What a minibinder needs to bind a mite dUTPase

An arginine, the first of a back-to-back pair, sits in a long loop near the N-terminus of the mitochondrial-like deoxyuridine 5'-triphosphate nucleotidohydrolase (dUTPase) from Panonychus citri. That loop and the strand before it were the main site for a 76-residue minibinder. All structures and changes in binding described here were computed, not measured.

Target: MIKIKLLSDKAIIPRRDSLQDIGLILHAAKSCMIKPRDKVVVPTDLQIELPTGCYGRITQRPGLSYNRSIAVGTSIIDSDYRENVSVVIFNFSDDYYRINHGSRIAQLICEQIIIPESVIQLR

Starting binder: MEISVYLQEIEVEKPDGTVHDGYIVDAIETEDGEETEYAFVVLLDQLRATGKLYAQGPDADKLSDETVAAVKEAVQ

In silico complex, binder last:
Amino acid sequence: MIKIKLLSDKAIIPRRDSLQDIGLILHAAKSCMIKPRDKVVVPTDLQIELPTGCYGRITQRPGLSYNRSIAVGTSIIDSDYRENVSVVIFNFSDDYYRINHGSRIAQLICEQIIIPESVIQLR
Amino acid sequence: MEISVYLQEIEVEKPDGTVHDGYIVDAIETEDGEETEYAFVVLLDQLRATGKLYAQGPDADKLSDETVAAVKEAVQ
């Protein structure tokens, strides 16, 4: 079970766009502008508790990219991360790029992993 | 019309500190081999209080009455 804390009334609860999506869509909690050749950190105003044994991967959302000069920075959310989930977005164009509140900005993929406890060196 | 409902259980804490049980819902309507898919969130206490299926998001008002009934039954 995924536990979600809304940090403000601007937060949008994550959901899929399609059953075929492997991740949950993250939405911008505020409008902002990205200057040409610059980046911005866009808050979702969410805290997300992932199931034990999983981590979250923030990456570009599935389907069409509306602007190939806009890229989402990939990041990792550990299972104990409890800060405002935020998305780094790069503008590689020469134009200003606008993000509106409620815009779909990334996806969050919950992935199960094995973390080794120790490494034993044998003779 | 064939209706499939898929549920992912969630717990949501609102800014006022209240905790709400709910579901991420995907509903598929199939008619004459064509599928239409809807995705939204249901919070159970909001559903009971208002009769509406969604807490956030645009388009649950576009569901057929049959699909609304199927989702309400599935989340009970």

In the starting model, the binder's first strand paired with the target's N-terminal strand, while its second and third strands lay against the target loop from Ile13 to Leu19. A script chose mutations in the binder, and each variant was compared with the template, meaning the best design up to that point.

1. The first variant was E37Q/G57Y. Binder Glu37 lay against target Ser18 and Leu19 and hydrogen-bonded to the Leu19 backbone, while Gly57 only grazed target Arg15. Predicted binding was unchanged, and the template stayed. Gln37 kept the hydrogen bond, suggesting that it needed no charge. Tyr57 reached target Ile12, Arg15, His27 and the Ile13 backbone, with no net benefit to the pair.

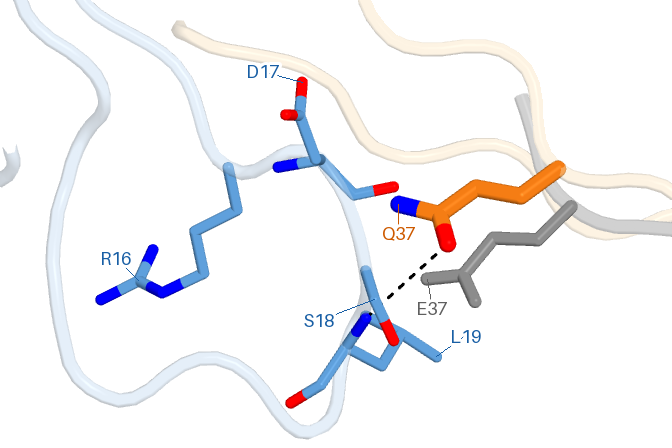
E37Q beside target Arg16 to Leu19, with the old side chain in gray, the new one in orange and target residues in blue. Each close-up shows one of several predicted models, with close polar atoms joined by dashes; the text counts only contacts that most of the models share.

2. E13P/Q56N altered binder Glu13, which made backbone hydrogen bonds with target Ile4 and Leu6 and a salt bridge with Lys5, and binder Gln56, which touched target Ile12 and Ile13 and bonded to the Ala11 and Ile13 backbone. Computed binding went down sharply, and the pair was dropped. The binder could no longer be placed reliably. Proline has no backbone NH to donate, so it probably broke the strand pairing, though the shorter Asn56 may have contributed.

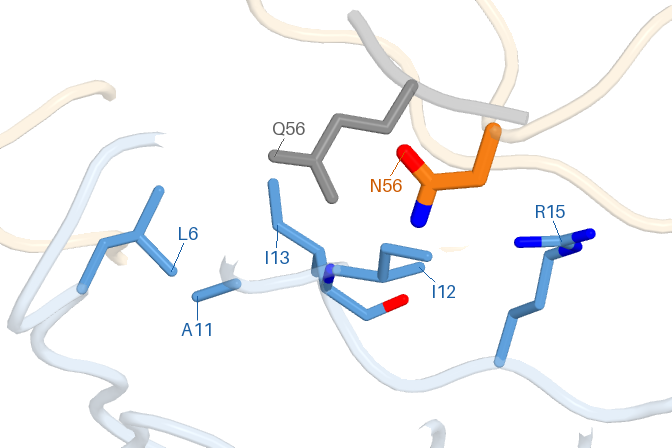
Q56N, overlaid on the template's pose, near target Ala11, Ile12 and Ile13.

3. Next came D26N/A39P/D65P. Binder Asp26 rested on target Leu19, the Ala39 backbone hydrogen-bonded to target Arg15, and Asp65, in the second helix, had no lasting contact. This variant was predicted to bind more tightly and became the template. Asn26 stayed on Leu19 and added a hydrogen bond to the target Arg16 backbone, which its amide, unlike a carboxylate, could make as a donor. Pro39 traded its hydrogen bond for packing on target Arg15 and Asp17, and Pro65 remained off the interface. The new bond is a plausible cause, but three mutations arrived together.

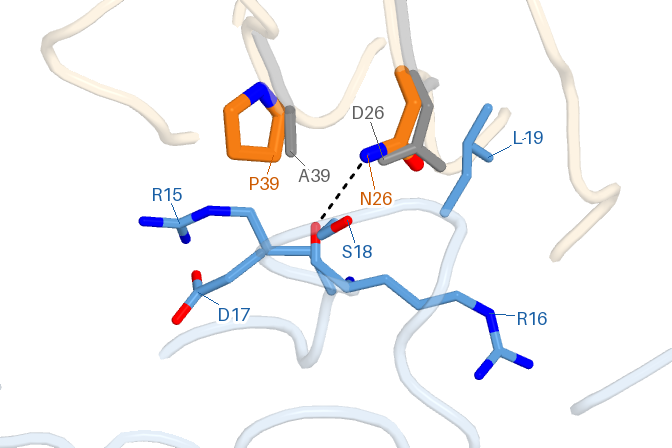
D26N and A39P along the target loop from Arg15 to Leu19.

4. In Y6F/E11L, the binder residues replaced were Tyr6, which lay on target Leu19, and Glu11, which touched target Met1 and Lys3 and paired with the Ile2 and Ile4 backbone. The variant scored level with the template and was not kept. Phe6 still covered Leu19, and Leu11 retained the pairing and the Lys3 contact. Neither the hydroxyl nor the carboxylate appeared essential.

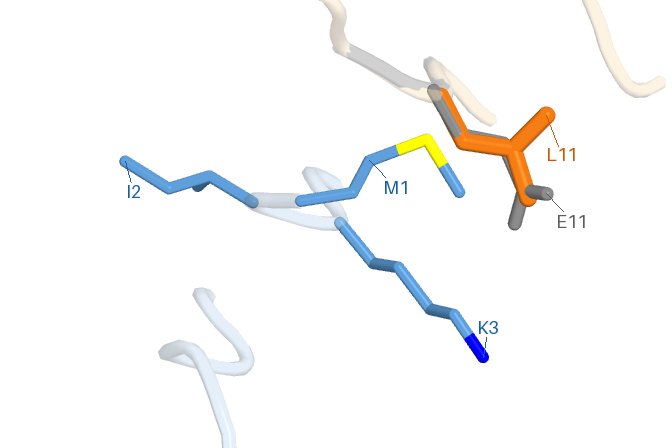
E11L next to target Met1, Ile2 and Lys3.

5. E9R/P39S/Q56R changed three contacts: binder Glu9 on target Met1, Pro39 on target Arg15 and Asp17, and Gln56 on target Ile12 and Ile13. Computed binding held steady, so the template remained. Arg9 still touched Met1, Ser39 bonded to the target Arg16 backbone, and Arg56 merely brushed Arg15. Either the Gln56 contacts mattered little or their loss was offset.

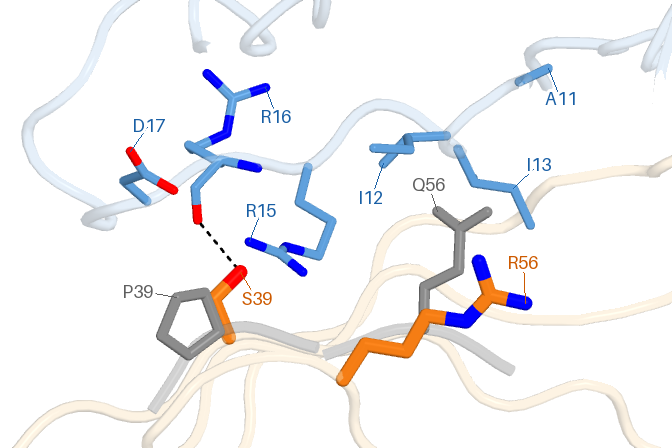
P39S and Q56R with target Ile12, Ile13 and Arg15 to Asp17.

6. P39A alone restored the original alanine where binder Pro39 met target Arg15 and Asp17. Predicted binding did not move, and proline was retained. Ala39 touched only Asp17, while binder Glu37 regained contact with target Leu19. The gain in variant 3 therefore probably owed more to D26N or D65P.

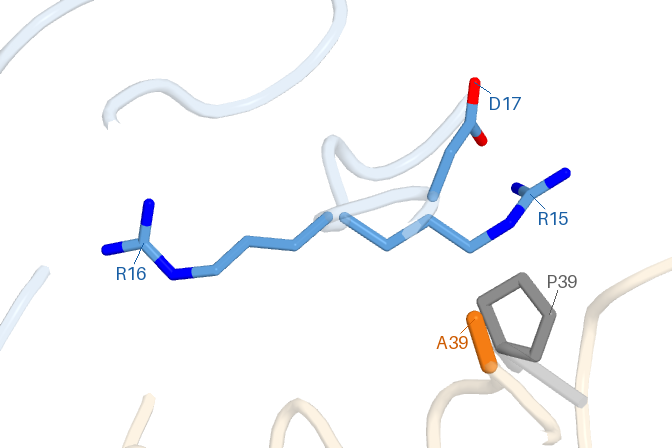
P39A facing target Arg15, Arg16 and Asp17.

7. H20T/Q46E replaced binder His20, in the second strand, and Gln46, in the first helix, neither of which had a stable contact with the target. Computed binding went up, and both mutations entered the template. The new residues also stayed clear of the target, but binder Leu43 now packed against target Ile13. A small shift in the fold may have improved that hydrophobic fit, although neither mutation was tested alone.

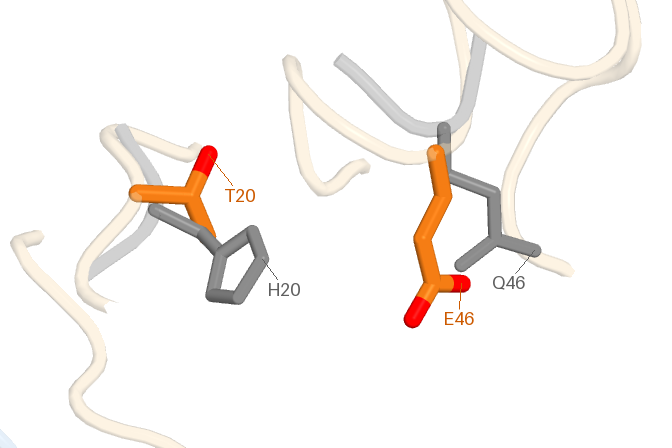
H20T and Q46E, with no target residue close enough to show.

8. E37N/Y54F shortened binder Glu37, then hydrogen-bonded to target Ser18 and the Leu19 backbone, and removed the hydroxyl from Tyr54, which had no regular partner. Predicted binding was about the same, and neither was adopted. Asn37 bonded to the target Asp17 backbone instead, binder Ile28 met target Leu19, and Phe54 made no steady contact. One hydrogen bond to this loop could apparently stand in for another.

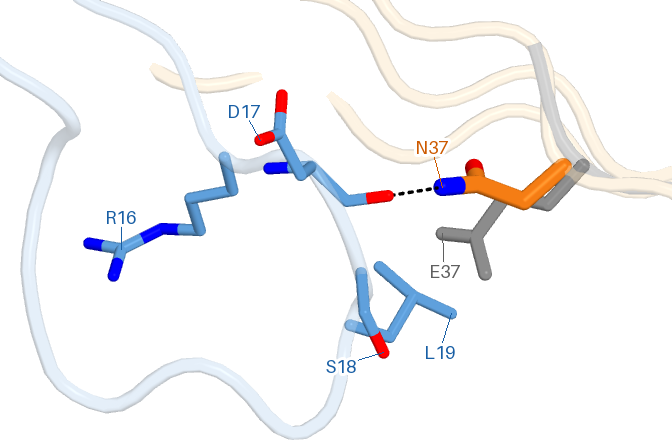
E37N alongside target Asp17, Ser18 and Leu19.

9. E11Q/P15T involved binder Glu11, beside target Met1 and Lys3, and Pro15, which sat on target Leu6 and Ser8. With no real change in computed binding, the template stood. Gln11 preserved the glutamate's contacts, including the strand pairing, again suggesting that charge was dispensable there. Thr15 kept the proline's contacts and added a hydrogen bond to target Asp9, perhaps too exposed to water to be worth much.

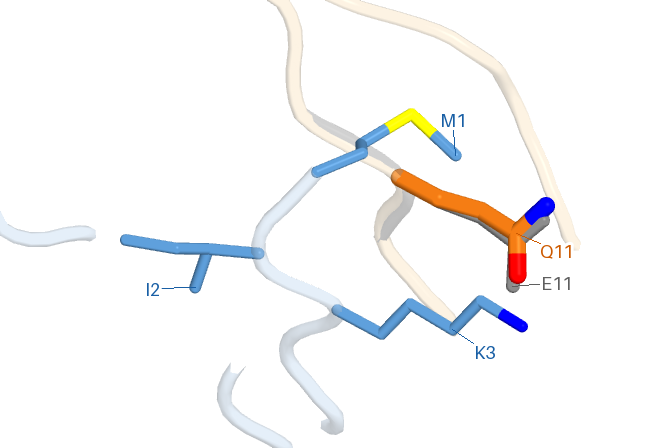
E11Q by target Met1, Ile2 and Lys3.

10. P39A returned as part of P39A/A49L. Binder Pro39 now touched only target Asp17, and Ala49, in the first helix, lay off the interface. The pair scored alongside the template and was set aside. Ala39 kept the Asp17 contact, and Leu49 found no partner on the target, so the interface had little reason to change.

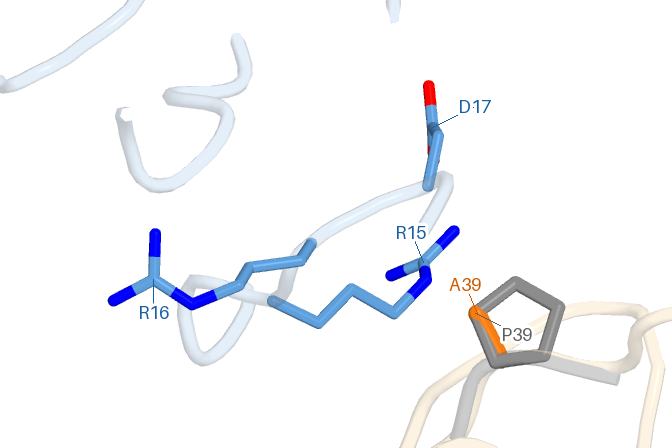
P39A near target Arg15 to Asp17.

11. K14P/E37I replaced binder Lys14, in faint contact with target Leu6, and Glu37, with its hydrogen bonds to target Ser18 and Leu19. Predicted binding was reduced, and the variant was discarded. Ile37 touched Ser18 but could make neither bond. Pro14 still skimmed Leu6, while binder Ile10 lost target Ile4. New packing of binder Ile28 on Leu19 and Pro39 on Arg15 did not compensate. The missing hydrogen bonds, a proline in the pairing strand, or both could be responsible.

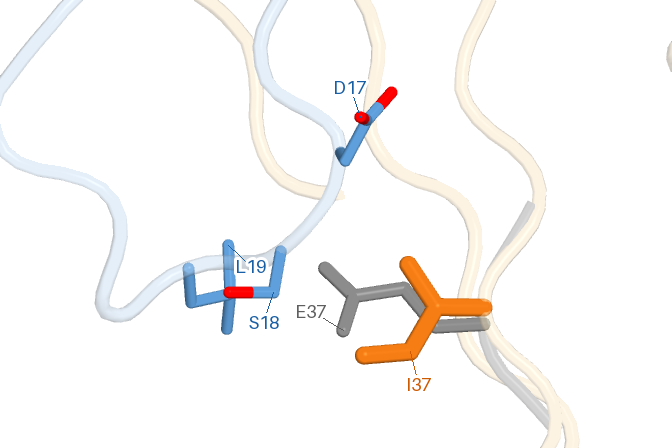
E37I against target Asp17, Ser18 and Leu19.

12. T18S removed a methyl group from binder Thr18, a second-strand residue with no persistent target contact. It was expected to leave affinity unchanged and was not carried forward. Ser18 of the binder also stayed off the target, as might be expected of so small a change.

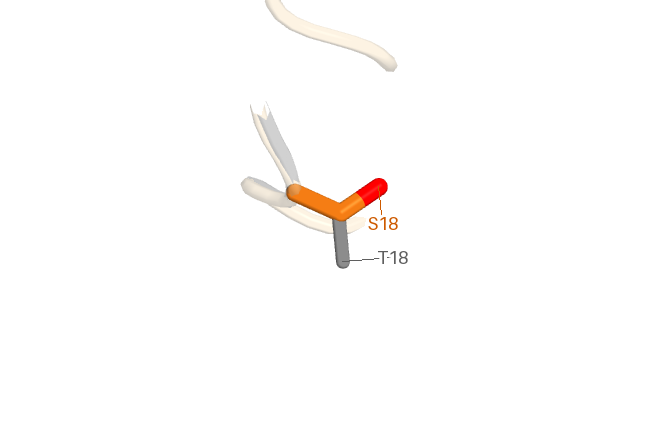
T18S, with no target residue within drawing distance.

13. E11A/E37F took away two binder glutamates, Glu11 on target Met1 and Lys3, and Glu37 on target Ser18 and Leu19. This variant was predicted to bind more weakly and was dropped. Ala11 kept only the backbone pairing. Phe37 spread over target Asp17 to Leu19 without hydrogen bonds, and binder Asn26 lost both Arg16 and Leu19, although Ile28 gained Leu19. Together with variant 11, this suggested that position 37 favors a polar side chain, but Ala11 may share the blame.

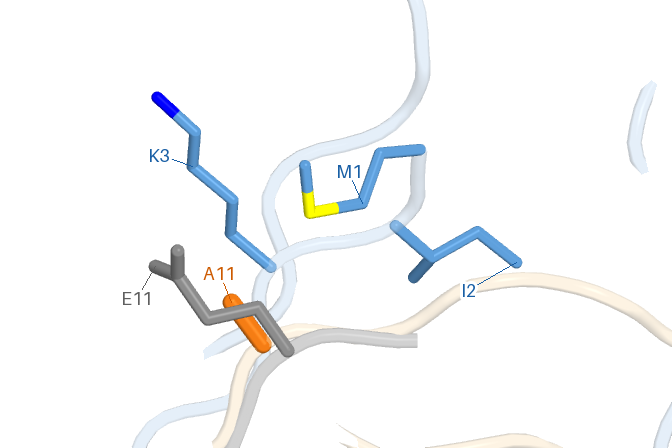
E11A opposite target Met1, Ile2 and Lys3.

14. Y54N acted on binder Tyr54, a loop residue without a steady target contact. Predicted binding was improved, and this became the template. Asn54 made no lasting contact either, while binder Ile10 left target Ile4 and Gln56 lost its bond to the target Ile13 backbone. The gain belonged to this one mutation, but the contacts did not explain it.

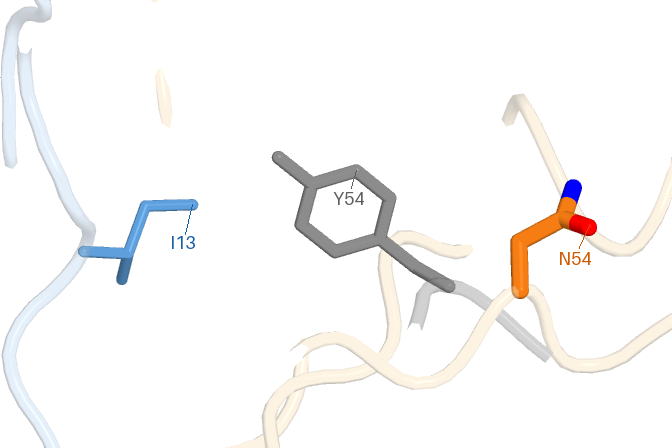
Y54N, with target Ile13 drawn.

15. V12F/I24R changed two hydrophobic binder residues: Val12, against target Leu6 and Ile13, and Ile24, against target Arg15 and Leu24. The variant scored far below the template and was discarded. No dependable model of the complex emerged. Phenylalanine may have overfilled a snug space, and arginine would have brought positive charge beside Arg15, so either could have disrupted the fit.

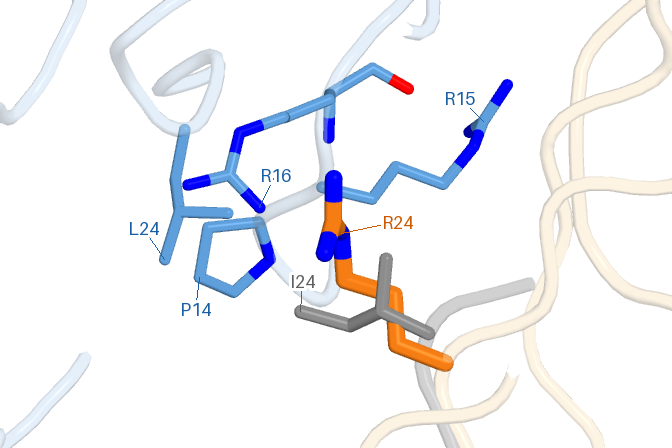
I24R among target Pro14, Arg15, Arg16 and Leu24.

16. N26W/P39W put tryptophans in place of binder Asn26, which touched target Leu19 and bonded to the Arg16 backbone, and Pro39, on target Asp17. Computed binding went down, leaving the template in place. Trp26 kept only Leu19, while Trp39 covered Arg16 to Ser18 and made a backbone hydrogen bond to Arg15. Binder Ile10 regained target Ile4, but Tyr6 lost Leu19, and Glu37 lost its Ser18 packing and Leu19 bond. The two large rings probably crowded their neighbors off the loop.

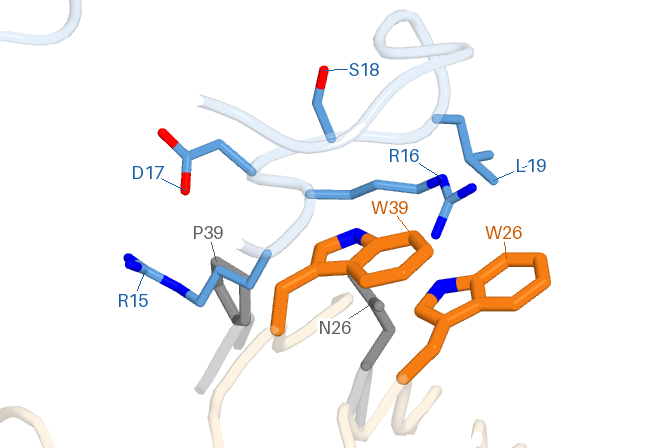
N26W and P39W over target Arg15 to Leu19.

17. P39S/L47V exchanged binder Pro39, on target Asp17, and Leu47, a helix residue off the interface. Predicted binding was essentially unaltered, and the pair was not kept. Ser39 again touched Asp17 and bonded to the target Arg16 backbone, Val47 stayed clear, and binder Pro15 picked up target Asp9. Position 39 seemed to accept several small residues equally well.

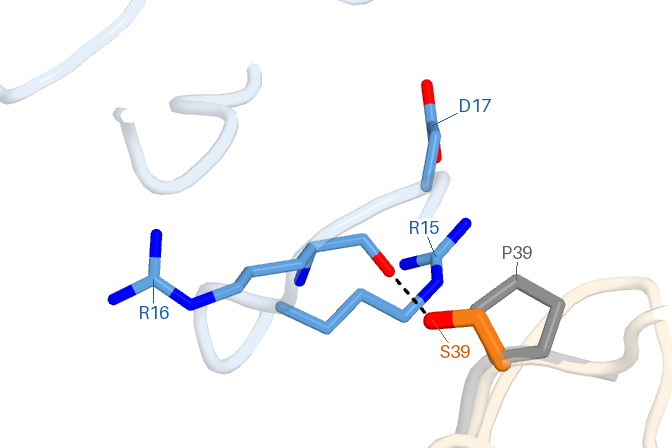
P39S beside target Arg15, Arg16 and Asp17.

18. V12I added one carbon to binder Val12, which packed on target Leu6 and Ile13. The variant tied with the template, so valine stayed. Isoleucine kept both contacts and also reached target Ile4, suggesting room for slightly more bulk but no reward for it.

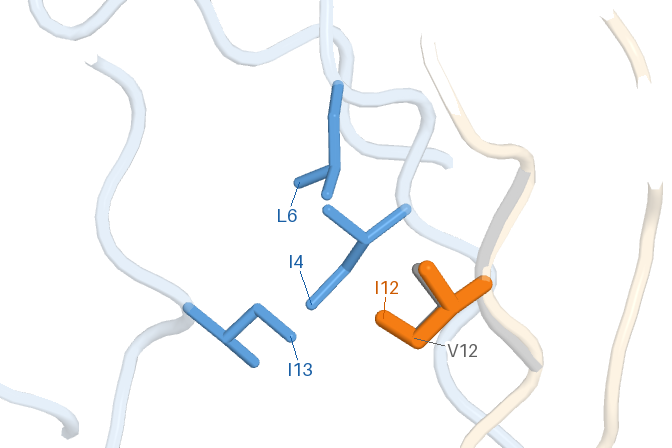
V12I among target Ile4, Leu6 and Ile13.

The best design overall was variant 14, carrying H20T/D26N/A39P/Q46E/Y54N/D65P. It scored far above the starting binder, and its interface was modelled with confidence. Of the six mutated residues, only Asn26 and Pro39 made steady contact with the target.

Final binder: MEISVYLQEIEVEKPDGTVTDGYIVNAIETEDGEETEYPFVVLLDELRATGKLNAQGPDADKLSPETVAAVKEAVQ

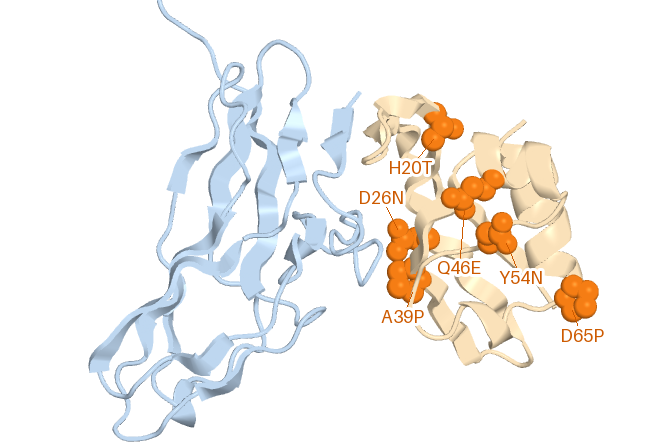
The final complex, with the target in pale blue, the binder in pale orange and side chains that differ from the start as orange spheres.

The predictions favor a binder that pairs its backbone with target Ile2, Ile4 and Leu6, here through positions 11 and 13. Position 11 tolerated glutamate, glutamine or leucine, and Glu13 supplied a salt bridge to target Lys5. They also favor aliphatic packing: valine or isoleucine at binder position 12 against target Leu6 and Ile13, Val41 and Leu43 on Ile13, and Ile24 against target Arg15 and Leu24.

Along the target loop from Arg16 to Leu19, the models favor polar side chains that bond to the backbone, with asparagine at binder position 26 and glutamate, glutamine or asparagine at 37. A small residue suited position 39, and an aromatic ring at 6 covered target Leu19. Positions off the interface are also worth varying, as Y54N showed.

The changes to avoid, each seen only alongside another mutation, are proline at binder positions 13 or 14, phenylalanine at 12, arginine at 24, hydrophobic residues at 37, and tryptophan at 26 or 39. Against this target, extra contacts alone were a poor guide to predicted binding.